Researcher: The target is UPF0235 protein HKL88_03175 from a Bacteroidia bacterium, possibly one domain of it: MLVIFVKVKPGASHNELHVESPNMLSVKIKAKPVDGQANRYLVDYLAEKLNISRSKITIQKGASSRMKRIALGMVQSEWDEILKKISA

The starting nanobody is: QVQLQESGGGLVQAGGSLRLSCAASGNSISDYFSGWYRQAPGKEREFVAGIIDEDVTFYADSVKGRFTISRDNAKNTVYLQMNSLKPEDTAVYYCAVDDDDESSSDDWKEYWGQGTQVTVSS

Folding the sequences together gives this model.
Amino acid sequence: MLVIFVKVKPGASHNELHVESPNMLSVKIKAKPVDGQANRYLVDYLAEKLNISRSKITIQKGASSRMKRIALGMVQSEWDEILKKISA
Amino acid sequence: QVQLQESGGGLVQAGGSLRLSCAASGNSISDYFSGWYRQAPGKEREFVAGIIDEDVTFYADSVKGRFTISRDNAKNTVYLQMNSLKPEDTAVYYCAVDDDDESSSDDWKEYWGQGTQVTVSS
């Protein structure tokens, strides 16, 4: 199990993902925080963008609402391969 | 509400070190993401380092192993220790803190300092 952090900017005009460091992503999502659906929207977007099953993505408690601590159901080598693909 | 003031910038020779400080006034920053960003002339602002909680840190690949972010919650201050400086590190360095204020549902609450110049000569 691998942990990464995602800094989320909700209410954006378009979805967007950037790799800030090997363990931190910056993500813009169209979903607004007041809708109560931002976390589900985020998980759906990450699953699509990272090309992995939603079941491999778990938002953990303890992070701020804008900085999400996310458990990925994978090992480091799998994550390194994903980082290469989304950084290209 | 948070106000941020950076200090510790200056001119240094390549291979040298600087320690930047970001003093926060107003609300405690202990539960918030704190980060350092930099902007060189003609370039976009880029992420340098970040900290959440006392033990979770993030670094851009270009500074990893050379820079260390830390936070002193008693002083409400974030630090950036910059070692082995290179001319490519020349930029204005900005401190930023994210505030999750639920009262502002449509606004991203980011607080930024005014920046401190770091110049690394070869």

Modeller: All complexes here are modelled, and all binding outcomes are predicted from them rather than measured.

Researcher: Numbering the nanobody sequentially, what do S105->Y and D107->M in CDR3 do?

Modeller: The predicted effect is neutral, so the parent sequence stays. Position 105 trades a glancing contact with target P33 for one with V34, while 107 still only brushes target R66.

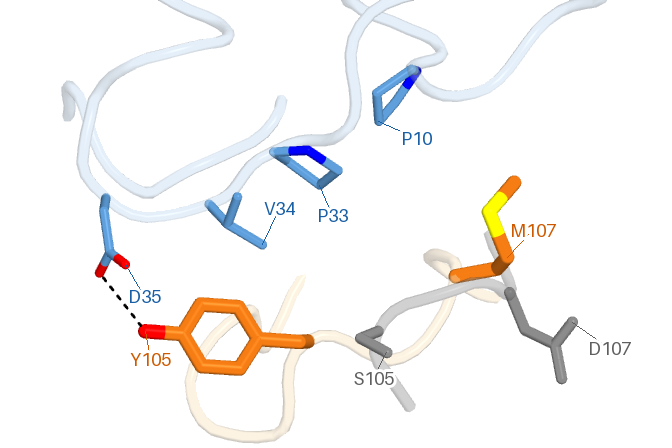
S105->Y and D107->M near target P10, P33, V34 and D35, with old side chains gray, new ones orange and target residues blue. These views use one predicted model apiece and draw its polar contacts as dashes; a bond that most other predictions lack is treated as absent in the text.

Researcher: What about F58->L in CDR2?

Modeller: That is a poorer predicted binder and is not kept. F58 rests against target F5, N23 and M24, whereas the mutant has no reliable placement. Leucine is hydrophobic too, so the ring's size and flat face may matter.

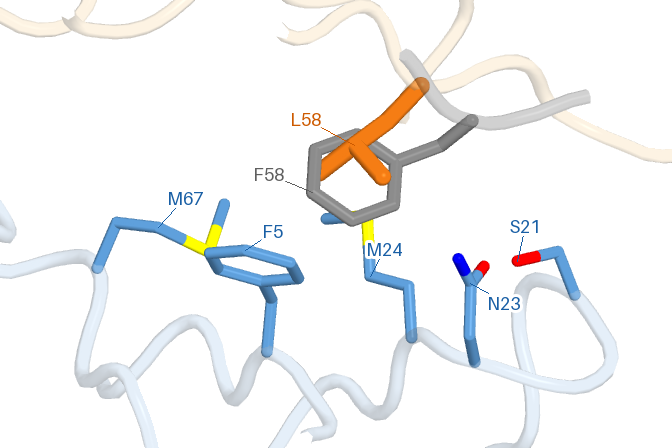
F58->L with target F5, S21, N23, M24 and M67.

Researcher: And F58->T?

Modeller: It underperforms in silico, again without a dependable binding mode. Small, polar threonine probably cannot cover target F5 and M24 as the ring does. F58 stays.

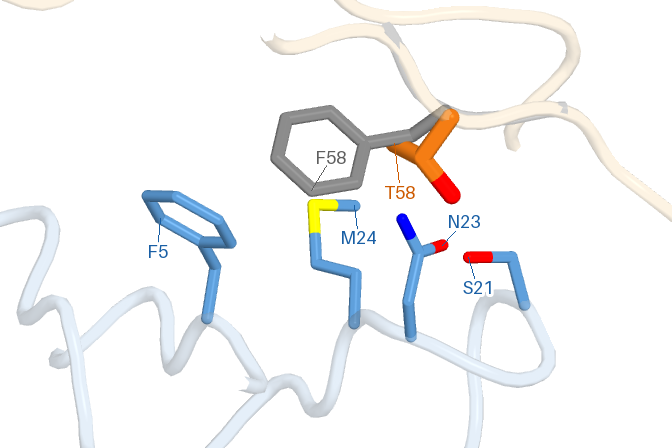
F58->T, laid onto the parent's pose, with target F5, S21, N23 and M24.

Researcher: How does F33->Y in CDR1 fare with V56->L, D107->S and E110->K?

Modeller: It is a large predicted loss and is dropped. In the parent sequence, F33 contacts target M24 and M67, V56 meets F5, and E110 forms a salt bridge with K7. Lysine at 110 could repel K7, but the complex is too uncertain to blame any one substitution.

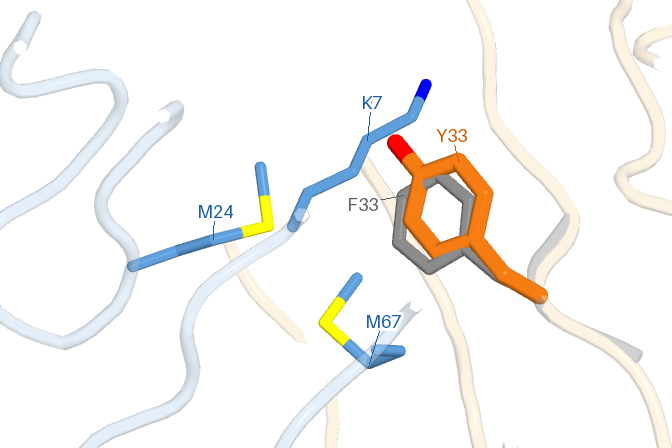
F33->Y, laid onto the parent's pose, with target K7, M24 and M67.

Researcher: Suppose F33->Y comes with T57->Y, F58->K and S105->N?

Modeller: That mutant is far less likely to bind, by the model, and is discarded. Its position on the target is unclear. T57 and S105 have only marginal contacts to lose, so I suspect the hydroxyl and charge introduced beside the target's methionines.

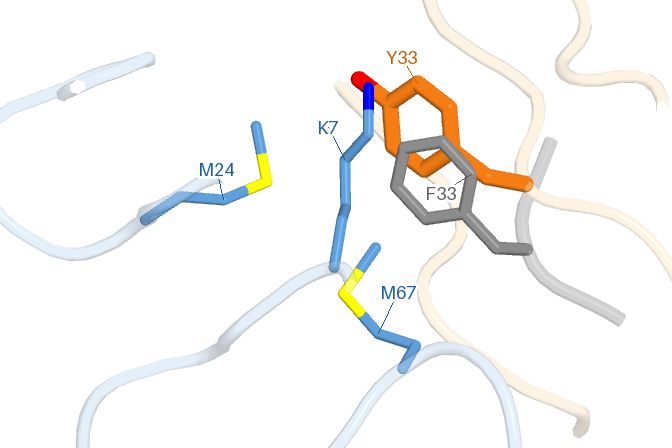
F33->Y with target K7, M24 and M67.

Researcher: And F33->Y with F58->S, S105->Y and E110->D?

Modeller: The predicted effect is strongly negative, with no trustworthy pose, and the parent sequence stands. Serine removes the ring at 58, and aspartate may be too short to reach target K7. F33->Y never appears alone, so its own effect is unknown.

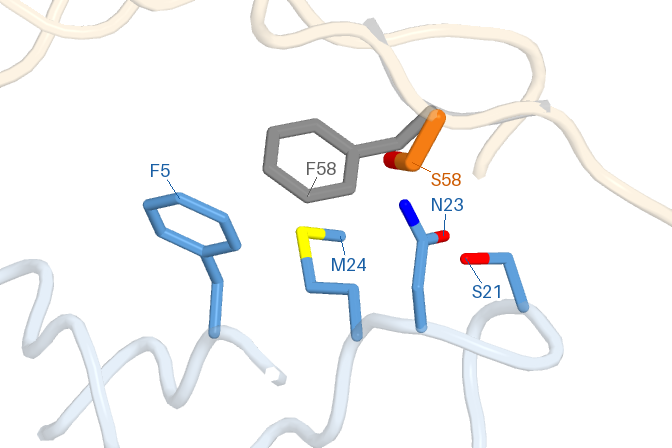
F58->S, laid onto the parent's pose, with target F5, S21, N23 and M24.

Researcher: What does D98->N do in CDR3?

Modeller: It is a predicted loss, so D98 stays. The aspartate forms a salt bridge with target K7, and the mutant cannot be placed with confidence. Asparagine is similar in shape but neutral, which suggests the charge matters.

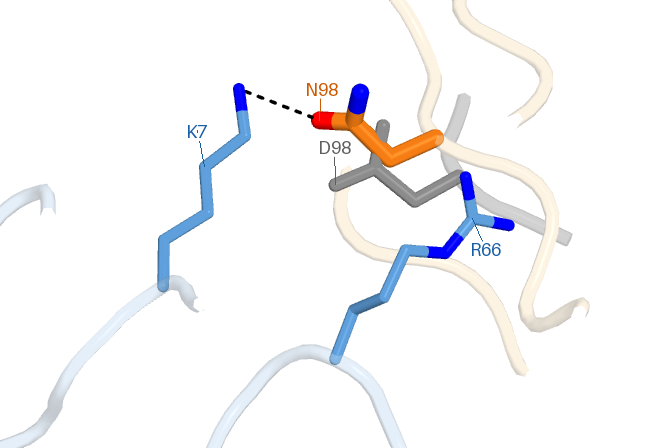
D98->N with target K7 and R66.

Researcher: What about I52->M, D98->I, D100->E and S105->T?

Modeller: The combination underperforms in silico and is set aside. Its pose is uncertain, leaving the fate of I52's contact with target M67 and D100's hydrogen bond to S65 unknown. Removing the charge that pairs with target K7 may again contribute.

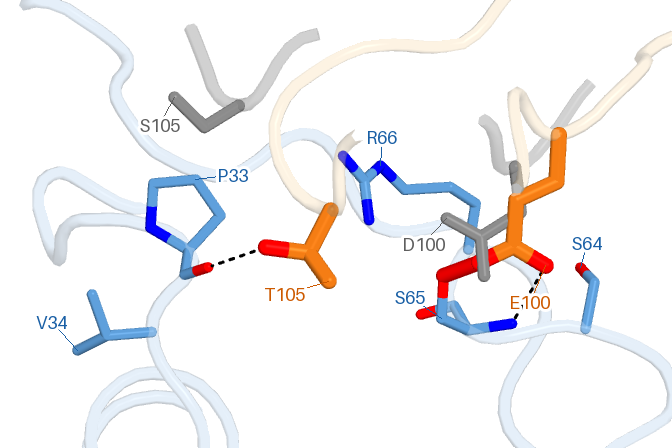
D100->E and S105->T with target P33, V34, S64, S65 and R66.

Researcher: How about I52->W in CDR2?

Modeller: It is a better predicted binder and becomes the parent sequence. Isoleucine contacts target M67, while tryptophan spans both M67 and F5, plausibly burying more hydrophobic surface. Binder F33 also gains contact with target K7, F58 with M67, and D53 forms a salt bridge with K61, although E110 loses its bridge to K7.

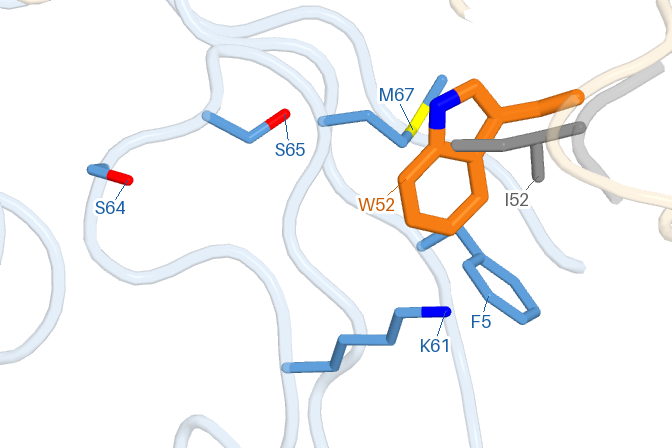
I52->W with target F5, K61, S64, S65 and M67.

Researcher: Then W52->Y, V56->I, D107->Y and W108->N?

Modeller: Together they give a predicted gain, and all carry forward. Where D107 only grazes target R66, Y107 lies against P10 and P33 and makes a backbone hydrogen bond to R66. Position 108 swaps packing on target K9 and R66 for a hydrogen bond to P10's backbone. Y52 keeps M67 but not F5, I56 retains F5, and the bridge to target K61 goes. Better anchoring of CDR3 may explain the result, though no substitution is isolated.

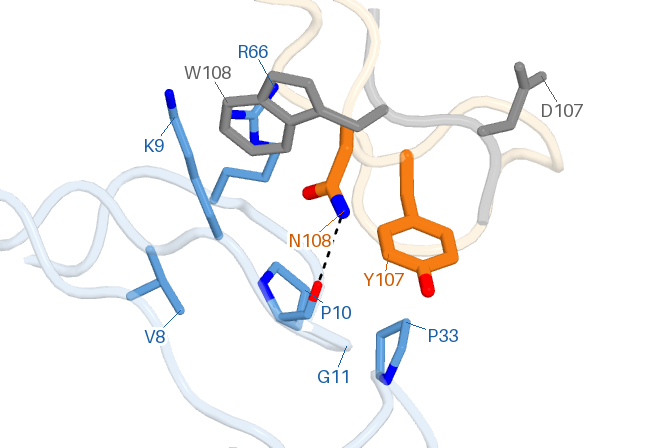
W108->N and D107->Y with target V8, K9, P10, G11, P33 and R66.

Researcher: What happens with I56->L, F58->N, D100->Y and N108->D?

Modeller: This is a much poorer predicted binder and is not kept. No convincing complex emerges. It removes F58's ring, and the side chains that hydrogen-bond to target S65 from 100 and to P10 from 108, so several causes are possible.

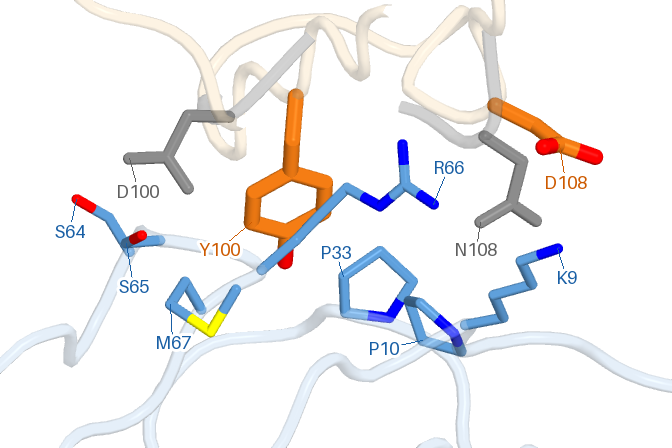
D100->Y and N108->D, laid onto the parent's pose, with target K9, P10, P33, S64, S65, R66 and M67.

Researcher: And Y59->I in CDR2 with E102->L in CDR3?

Modeller: The pair outperforms in silico and becomes the parent sequence. Position 59 only skims target S21 and P22 either way. L102 keeps the packing on target S64, S65 and R66 but gives up the salt bridge to K68 and the backbone hydrogen bond with S64. D100 loses some hydrogen bonds too, so the contacts don't explain the improvement.

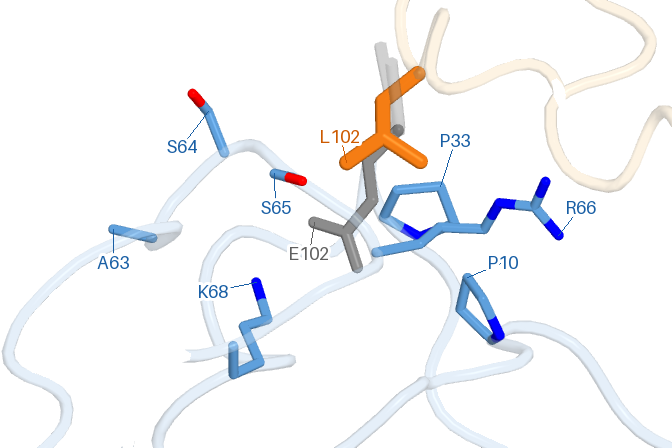
E102->L with target P10, P33, A63, S64, S65, R66 and K68.

Researcher: What does D100->L do alone?

Modeller: The predicted effect is positive, and it is carried forward. Aspartate hydrogen-bonds to target S65 and the backbone of R66. Leucine instead nestles against K7, R66 and M67, with a backbone-to-backbone hydrogen bond to R66, and binder E110 regains its bridge to K7. Lysine and arginine have long hydrocarbon stems, which probably suit a hydrophobic neighbour.

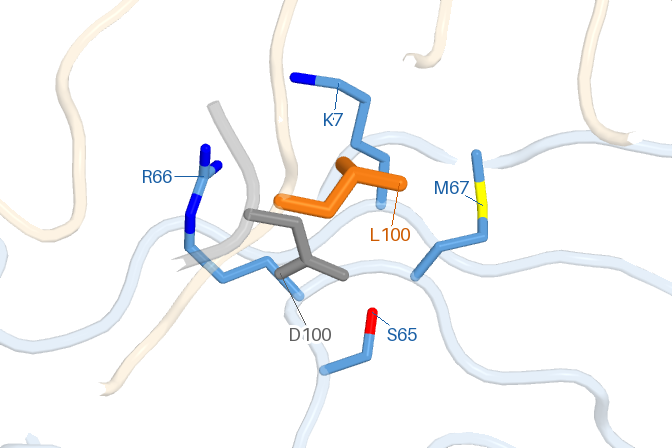
D100->L with target K7, S65, R66 and M67.

Researcher: What about T57->V with Y107->D?

Modeller: The mutant is less likely to bind, by the model, so neither is kept. V57 preserves the backbone hydrogen bond to target N23. D107, however, holds none of tyrosine's contacts with target P10, P33 and R66, and N108 loses its hold on K9 and P10. That points to 107, since aromatic rings pack well against prolines.

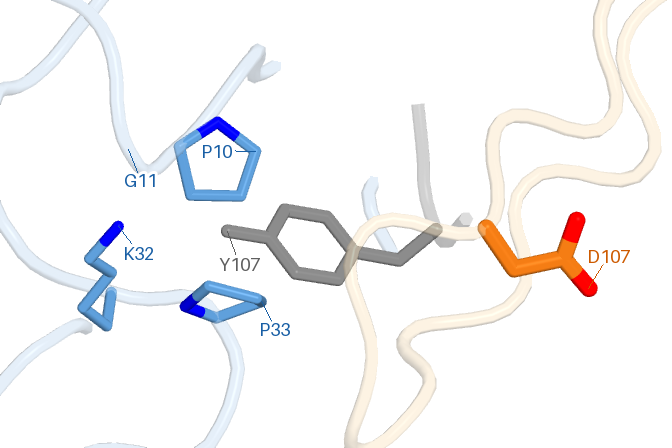
Y107->D with target P10, G11, K32 and P33.

Researcher: And F33->L in CDR1?

Modeller: It is a predicted loss, and F33 stays. Leucine still touches target K7 and M67 but misses M24, suggesting that the larger ring is needed to span both methionines.

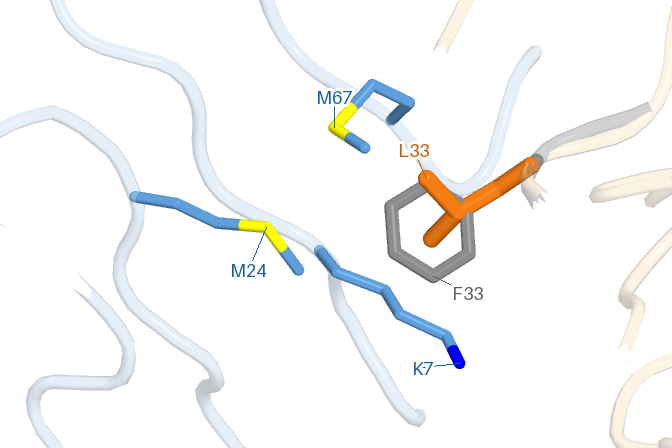
F33->L with target K7, M24 and M67.

Researcher: How do D98->E, L100->E, L102->H and N108->I fare?

Modeller: They underperform badly in silico and are dropped. E98 keeps the salt bridge to target K7 but not to R66. E100 merely brushes target S64 and S65, H102 makes no lasting contact, and I108 shifts from K9 and P10 to S65 and R66. Y107 and E110 lose contacts too, so CDR3's hold seems broadly disrupted.

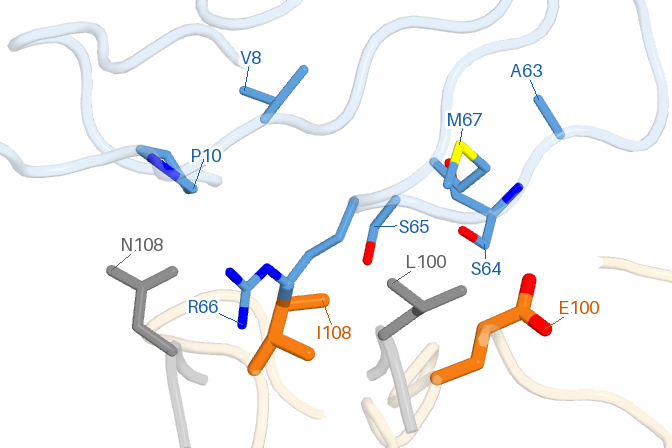
L100->E and N108->I with target V8, P10, A63, S64, S65, R66 and M67.

Researcher: What does Y52->L do?

Modeller: It is about as likely to bind, by the model, and the parent sequence stays. In this background both tyrosine and leucine contact target F5 and M67, although L100 loses contact with K7 in the mutant. Covering that patch may matter more than having a ring.

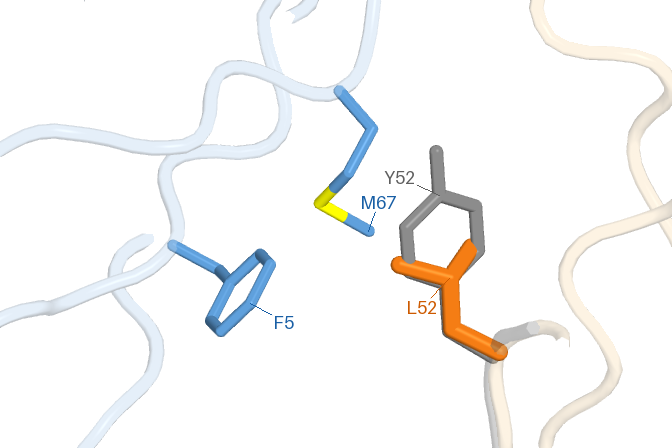
Y52->L with target F5 and M67.

Researcher: Which design is best overall?

Modeller: The one reached with D100->L, a far better predicted binder than the start, with a confidently modelled interface. It carries I52->Y, V56->I, Y59->I, D100->L, E102->L, D107->Y and W108->N: QVQLQESGGGLVQAGGSLRLSCAASGNSISDYFSGWYRQAPGKEREFVAGIYDEDITFIADSVKGRFTISRDNAKNTVYLQMNSLKPEDTAVYYCAVDDLDLSSSDYNKEYWGQGTQVTVSS

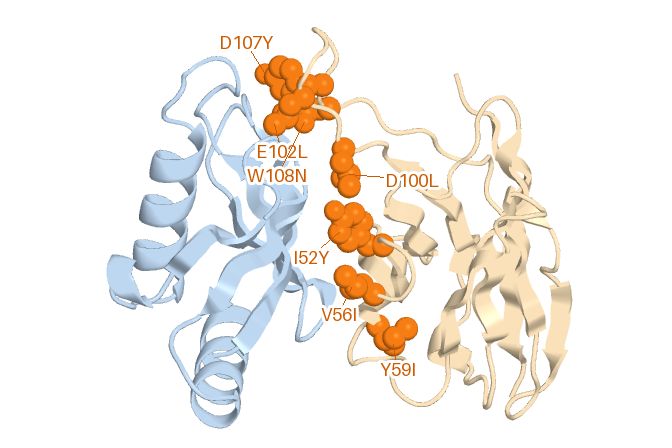
The final complex, with the target pale blue, the binder pale orange and side chains that differ from the start as orange spheres.

Researcher: What does this target want from a binder?

Modeller: The predictions favor hydrophobic cover for the target's strand residues F5, M24 and M67. That means phenylalanine at binder 33 and 58, supported by I56 and framework F47, and a sizeable side chain at 52, aromatic or leucine.

In CDR3, they favor aspartate at 98 to pair with target K7 and R66, with E110 also bridging to K7. Leucine suits 100, against target K7, R66 and M67. Leucine at 102 along target S64 to R66, tyrosine at 107 against P10 and P33, and asparagine at 108 bonding to P10's backbone are also favored, though only tested alongside other substitutions.

By the model, avoid shrinking the rings at 33 and 58 or neutralizing D98, and be wary of acids at 100 and 107. Even beside the target's basic residues, packing can be worth more than another negative charge.